User: What surface does this nanobody cover on its target, a 2Fe-2S ferredoxin from Pseudomonadota?

The target sequence is: MAPSYDFHIFICQNQRDESHPLGCCLSKGSDKLLDYMKTRVKELGIKNIRINKSGCLDQCKKGPALVIYPEGIWYSPQSVEDIEEIIQSHLLKRKPIEHLFIN

The starting nanobody is: EVQLVESGGGLVQPGGSLRLSCAASGFPITNNVMAWFRQAPGKEREFVAESVAPSYIEYGASVVGRFTMSRDDSKNTVYLQMNSLRAEDTAVYYCAARSFSSRGRNYDYWGQGTLVTVSS

The predicted pose of the binder on its target:
Amino acid sequence: MAPSYDFHIFICQNQRDESHPLGCCLSKGSDKLLDYMKTRVKELGIKNIRINKSGCLDQCKKGPALVIYPEGIWYSPQSVEDIEEIIQSHLLKRKPIEHLFIN
Amino acid sequence: EVQLVESGGGLVQPGGSLRLSCAASGFPITNNVMAWFRQAPGKEREFVAESVAPSYIEYGASVVGRFTMSRDDSKNTVYLQMNSLRAEDTAVYYCAARSFSSRGRNYDYWGQGTLVTVSS
Repeated sequence: MAPSYDFHIFICQNQRDESHPLGCCLSKGSDKLLDYMKTRVKELGIKNIRINKSGCLDQCKKGPALVIYPEGIWYSPQSVEDIEEIIQSHLLKRKPIEHLFIN
Repeated sequence: EVQLVESGGGLVQPGGSLRLSCAASGFPITNNVMAWFRQAPGKEREFVAESVAPSYIEYGASVVGRFTMSRDDSKNTVYLQMNSLRAEDTAVYYCAARSFSSRGRNYDYWGQGTLVTVSS
């Protein structure tokens, strides 16, 4: 039986020159956010999610960018606290966190 | 009603150890960033340690390597293990809490503090 995931999560790890006008998600700390999320999900015993790196999600101006499927909801987490809110509400309670949405 | 109660302070010799506890009531610590601060007489309040999650803890430069913060979410309690104590660690130690949505290190809830005195 193929693995069954309730959520597929993509976190932008796009790299650009730091002087790029749009910036990049990696220079805005998306690697720290990815590491936090993976560690925390494992620590909480959450089994039915897939956390993926991705290249450019075309949101680097608003980044770091994170999207969760199947809902197709886009977030711009700025800190590990924002990631924790996403975990506690969206992943555990199935309630998206509106104040973190990408505008 | 939200309450943070520190305990475990006291008089200790230089090089000694103490373990502080902070019991939280009125809110679950799982929904909060928990922290320790200290204030020596005549000085500004100093950041000691901050825990976003049991596995995600940051320390102030003056205590890194000597102090260990931990939290037990099931007991709604945080701890500060203080080793290799020095005279400059003498202070009132405060437990604090903030929500995940608050920005910066502005803490909303504070305990009354517990005095730690390091003296020969």

Reply: It covers a largely helical surface. The binder's CDR2 loop lies across the target's K32, Y36, R40, E43 and V80, while CDR3 meets the acidic E81 and E84. Numbering runs sequentially along each chain, with no antibody scheme. Every structure and change in binding here comes from computation, not measurement.

User: In the binder's CDR2, A53 rests against target Y36 and R40, and Y56 touches K32, Y36 and V80, hydrogen bonding to K32. Do A53I and Y56F weaken the interaction?

Reply: Yes, the predicted interaction weakens, and the starting design remains the parent sequence. No reliable pose emerges. Isoleucine may crowd its site, and phenylalanine lacks tyrosine's hydrogen-bonding hydroxyl, but either mutation could be responsible.

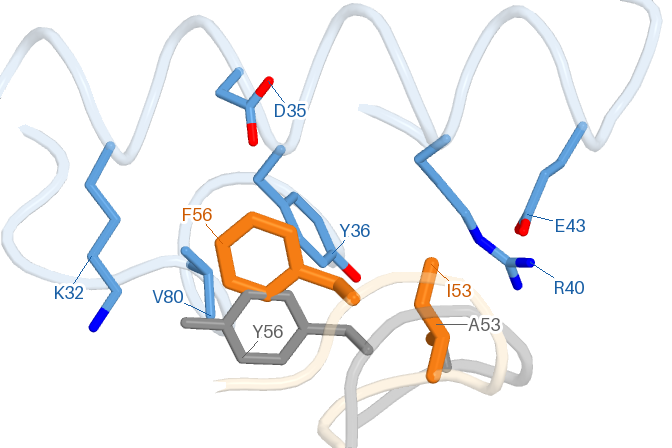
A53I and Y56F near K32, Y36, R40 and V80, with old side chains gray, new ones orange and target residues blue. In every panel, a dashed line is a polar contact in that particular model; some don't hold up in repeat predictions, and the text doesn't count them.

User: Evaluate T30R with A53S. The binder's T30, in CDR1, has no stable contact, while A53 meets Y36 and R40.

Reply: Predicted affinity increases, and this variant becomes the parent sequence. S53 keeps alanine's partners, and R30 finds no lasting contact. Serine adds polarity with little bulk, but the contacts leave the gain unexplained.

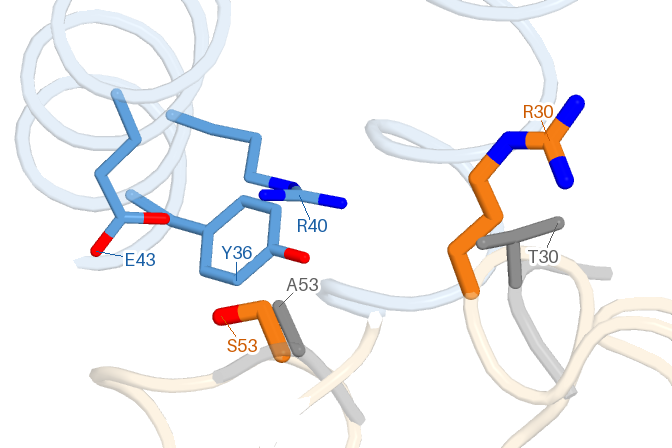
T30R and A53S with target Y36, R40 and E43.

User: N31 in CDR1 only grazes target Q88, as S101 in CDR3 does target E85. Do N31F and S101F improve recognition?

Reply: No, predicted recognition is much worse, so both are dropped. The binder has no convincing placement. Two large rings replace small polar groups and may be hard to accommodate together in this parent sequence.

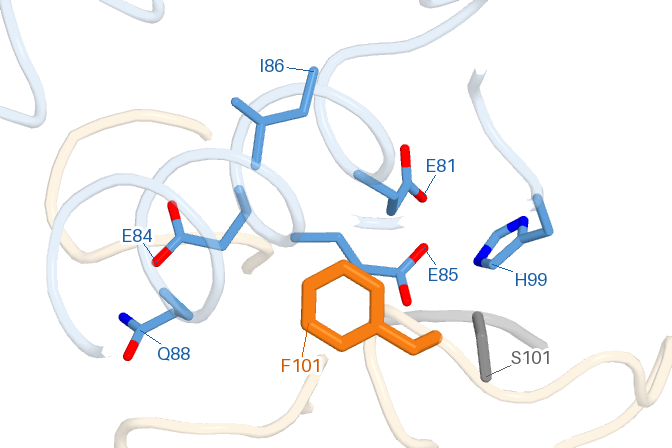
S101F overlaid on the parent sequence's pose, near target E84, E85 and Q88.

User: V52 in CDR2 sits against target Y36, V80 and E81. With V52L, plus S101F beside E85, would the binder hold on more firmly?

Reply: No, far less firmly in the prediction, and the pose is uncertain. S101F is common to this variant and the previous one, which suggests a poor fit in this background, though it has not appeared alone.

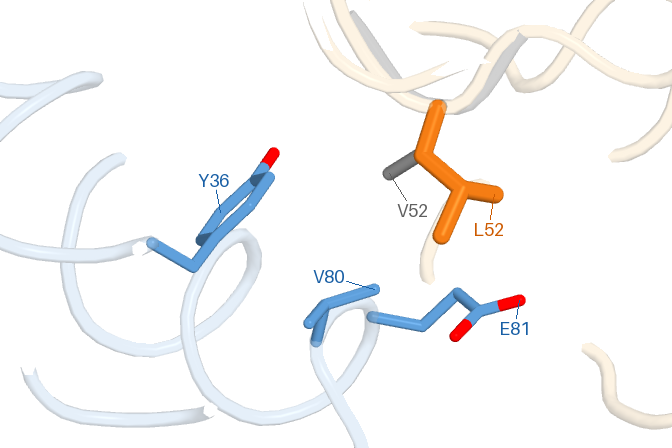
V52L overlaid on the parent sequence's pose, near target Y36, V80 and E81.

User: S53 contacts target Y36 and R40, and its neighbor P54 brushes R40 and E43. Do S53L and P54A undermine what the parent sequence does well?

Reply: Yes, they severely undermine predicted binding, leaving no trustworthy pose. Leucine may be too large here, and removing proline could loosen CDR2.

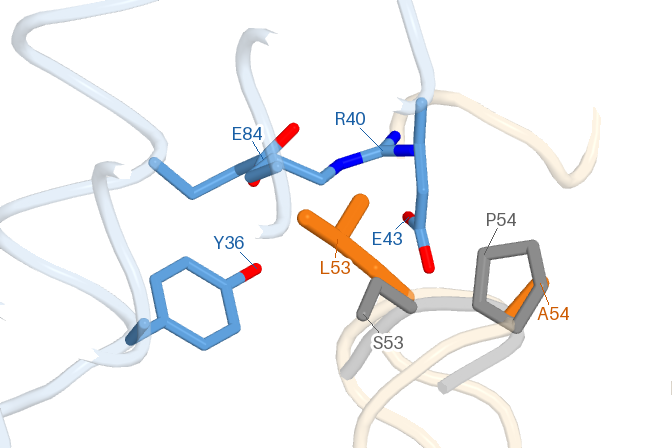
S53L and P54A overlaid on the parent sequence's pose, near target Y36, R40 and E43.

User: How does binding shift, if at all, with Y56K and S101D? Y56 lies against target K32, Y36 and V80, and S101 skims E85.

Reply: It is predicted to shift sharply downward, with no settled pose. Both mutations could bring like charges together: lysine near the target's K32, and aspartate near its E85. The aromatic ring at 56 is also lost.

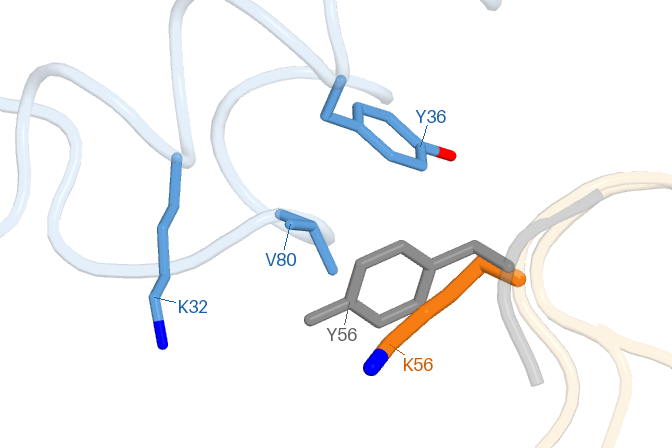
Y56K with target K32, Y36 and V80.

User: The binder's E50, in CDR2, lies near the similarly charged target E81, and S53 meets Y36 and R40. Do E50D and S53D weaken the interaction?

Reply: Yes, the modelled interaction is much weaker and the pose unresolved. D50 keeps the negative charge. D53 might pair with R40, but it also adds an acid near target E43, which could be costly.

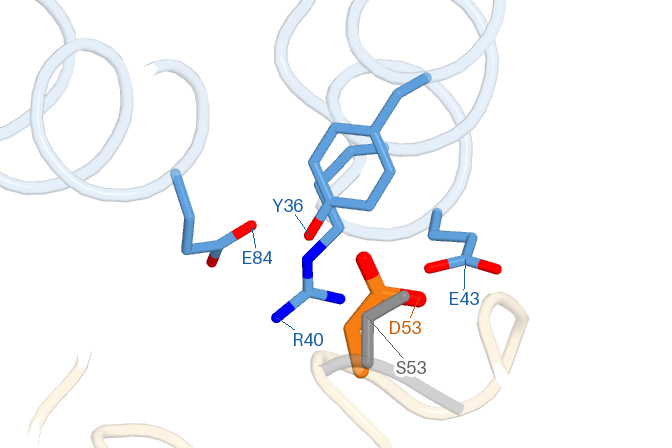
S53D overlaid on the parent sequence's pose, near target Y36, R40 and E43.

User: Evaluate N31F with V52L. N31 hardly reaches target Q88, while V52 contacts Y36, V80 and E81.

Reply: Predicted affinity increases, and both mutations join the parent sequence. F31 lies against target L44 and Q88, with a backbone hydrogen bond to Q88. L52 keeps V80 and E81, though it and S53 both lose Y36. The binder's R30 gains a backbone hydrogen bond to R40, and its R103 a salt bridge to E85.

Covering the hydrophobic L44 with a ring plausibly helps, but neither mutation is isolated. Each fared badly alongside S101F, so the combination matters.

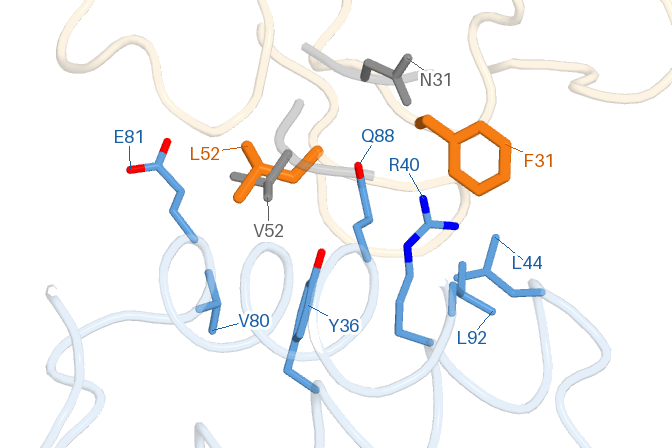
N31F and V52L with target L44, V80, E81 and Q88.

User: R103 in CDR3 forms salt bridges with target D82 and E85, and Y56 still meets K32, Y36 and V80. Do Y56E and R103Y improve recognition?

Reply: No, computed recognition worsens greatly, and the parent sequence stands. With no dependable pose, I can only infer that losing a positive charge beside two acids, or a ring beside Y36 and V80, is expensive.

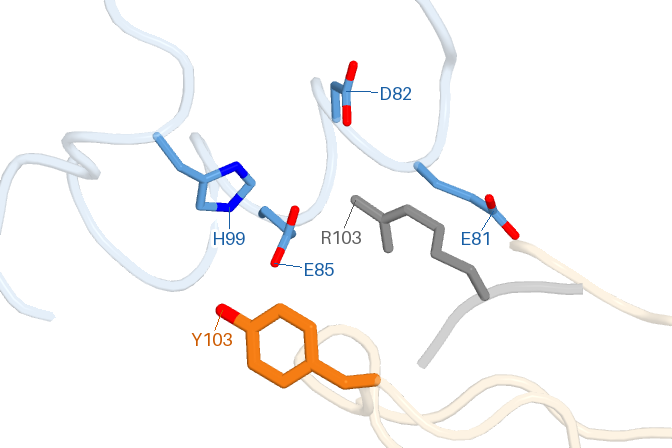
R103Y overlaid on the parent sequence's pose, near target E81, D82 and E85.

User: S53 now touches only target R40, while Y56 keeps its hydrogen bond to K32. Would S53L with Y56F give a firmer hold?

Reply: No, the predicted hold is far weaker, with no clear placement. This echoes A53I with Y56F: a larger hydrophobic group at 53 accompanies a lost hydroxyl at 56, and their effects remain entangled.

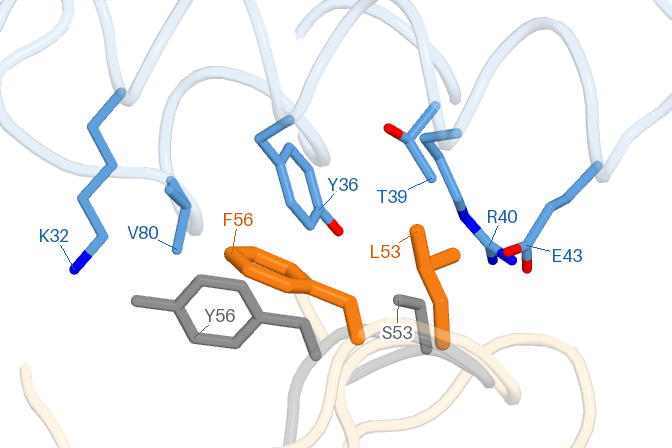
S53L and Y56F with target K32, Y36, R40 and V80.

User: F100 in CDR3 presses against target E81 and E84, and S53 against R40. Do S53G and F100L undermine the parent sequence?

Reply: Yes, predicted binding suffers badly, and no pose is convincing. Glycine may make CDR2 too flexible, and leucine may cover the glutamates' carbon stems less well than a flat ring.

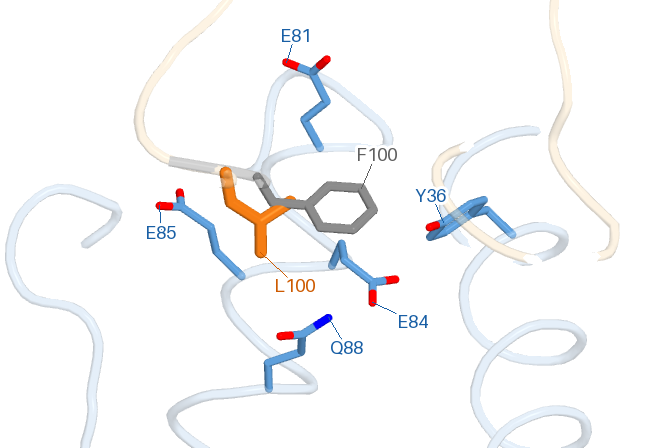
F100L with target E81, E84 and E85.

User: E58 in CDR2 has no persistent target contact, and S101 just grazes E85. How does binding shift with E58N and S101F?

Reply: It is predicted to shift upward, making this the new parent sequence. F101 nestles against target E85, Q88, S89 and I97, while N58 makes no stable contact. The binder's Y56 loses K32, hydrogen bond included, and its R103 loses the bridge to D82.

The ring's wider coverage may help, as may removing an acid from a binder facing an acidic surface. Since S101F featured in two earlier losses, any benefit seems to depend on the surrounding sequence.

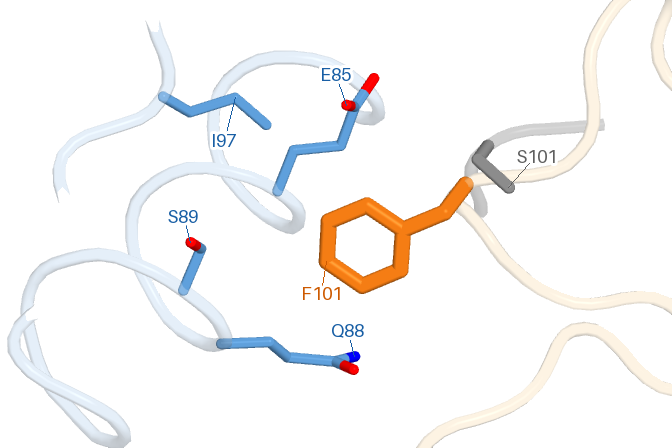
S101F with target E85, Q88, S89 and I97.

User: R30 makes a backbone hydrogen bond to target R40, and F31 contacts L44 and Q88. Do R30H and F31K weaken the interaction?

Reply: Yes, the predicted interaction weakens greatly, so neither is kept. The pose is uncertain, but lysine probably makes a poor substitute for a ring beside the nonpolar L44. Histidine's share is unknown.

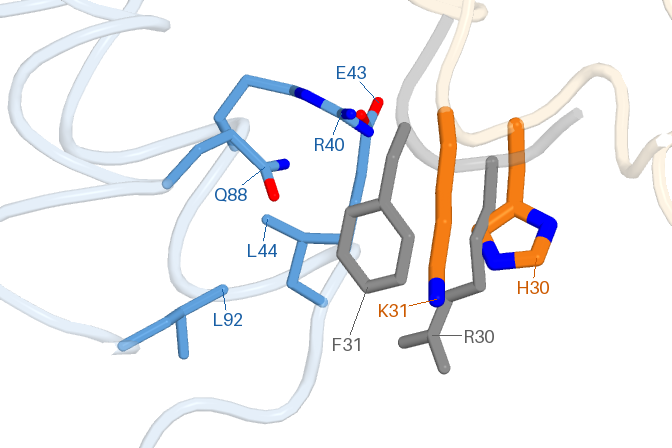
R30H and F31K with target R40, L44 and Q88.

User: Evaluate R30I with S55P. R30 bonds to target R40, and S55 in CDR2 hydrogen bonds to E43 through both backbone and side chain.

Reply: Predicted affinity falls steeply, without a credible pose. Proline has neither a hydroxyl nor a backbone NH to offer E43, which could explain the loss, although R30I may contribute.

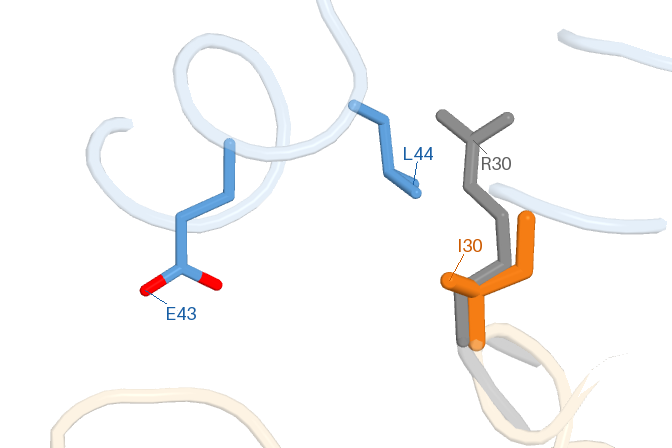
R30I overlaid on the parent sequence's pose, near target E43 and L44.

User: F31 lies against target L44 and Q88, and L52 now touches just E81. Do F31Y and L52Y improve recognition?

Reply: No, predicted recognition is much worse, and the binder shifts position. Y31 still touches Q88 but loses L44 and the backbone hydrogen bond, while Y52 contacts only E81. The added hydroxyl at 31 may suit L44 poorly, or the bulk at 52 may displace the binder.

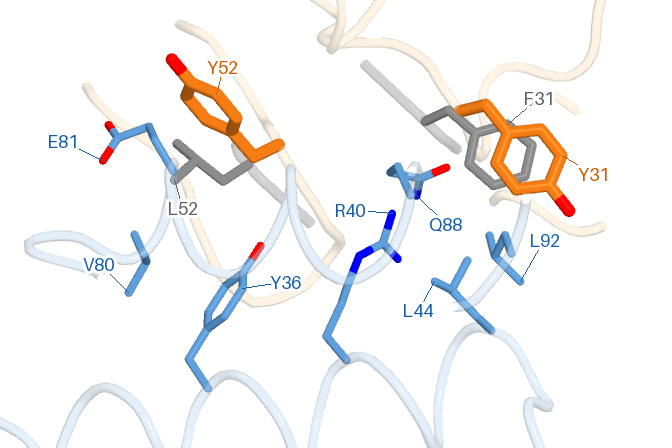
F31Y and L52Y with target L44, V80, E81 and Q88.

User: R98 in CDR3 forms a salt bridge with target E81, and S55 bonds to E43. Would S55Y with R98K give a firmer hold?

Reply: No, a far weaker one is predicted, with no reliable pose. Tyrosine likely cannot reproduce serine's close bonding to E43. Lysine keeps the charge but lacks arginine's reach and forked hydrogen-bonding group.

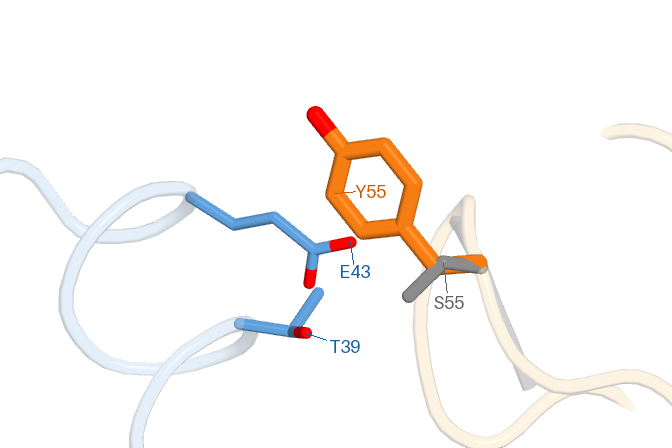
S55Y overlaid on the parent sequence's pose, near target T39 and E43.

User: Do F31Q and R98P undermine the parent sequence, where F31 meets target L44 and Q88 and R98 pairs with E81?

Reply: Yes, predicted binding drops heavily, and the placement is unresolved. Glutamine offers L44 less hydrophobic surface, while proline removes the salt bridge's positive partner and may distort CDR3.

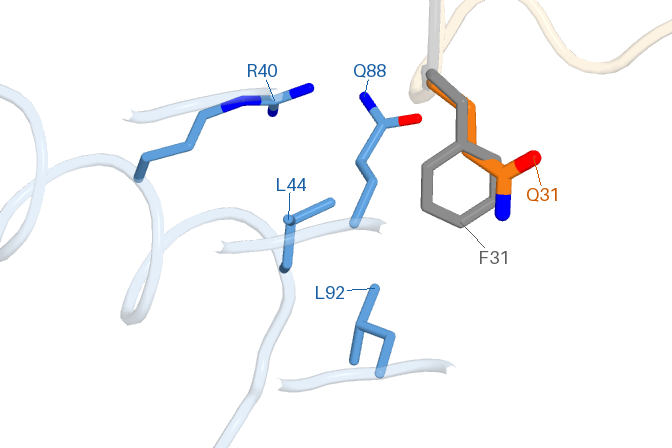
F31Q overlaid on the parent sequence's pose, near target R40, L44 and Q88.

User: Which design comes out best overall?

Reply: The one carrying T30R, N31F, V52L, A53S, E58N and S101F. It is predicted to bind far better than the start, with moderate confidence in its interface.

Its sequence is: EVQLVESGGGLVQPGGSLRLSCAASGFPIRFNVMAWFRQAPGKEREFVAESLSPSYINYGASVVGRFTMSRDDSKNTVYLQMNSLRAEDTAVYYCAARSFFSRGRNYDYWGQGTLVTVSS

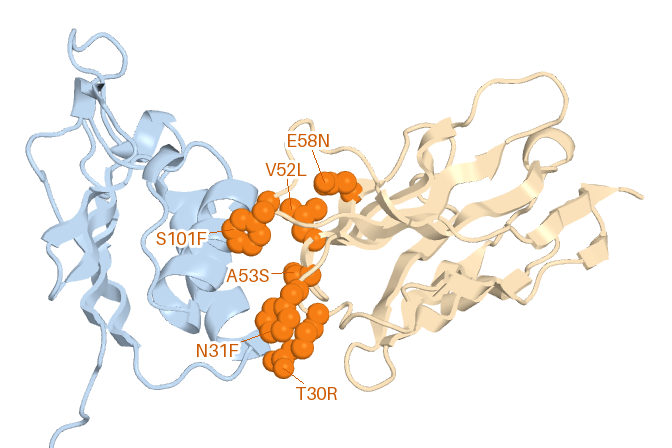
The final complex, with the target pale blue, the binder pale orange and side chains that differ from the start as orange spheres.

User: What does this target want from a binder?

Reply: The predictions favor aromatic packing supported by polar contacts. The binder's F31 covers target L44 and Q88, Y56 meets Y36 and V80, F100 lies along E81 and E84, and F101, accepted only alongside F31, L52 and N58, reaches E85, Q88, S89 and I97.

CDR2 otherwise appears to need modest side chains: leucine at 52 against target E81, serine at 53 against R40, and proline at 54 and serine at 55 against E43. The binder's R30 makes a backbone hydrogen bond to R40, and its R98 and R105 form salt bridges with E81.

Because mutations come in pairs, each preference is tentative. The predictions argue against bulk at 53 or 55, charges at 56, polar replacements for F31, added acids near the target's glutamates, and giving up the CDR3 arginines that face them.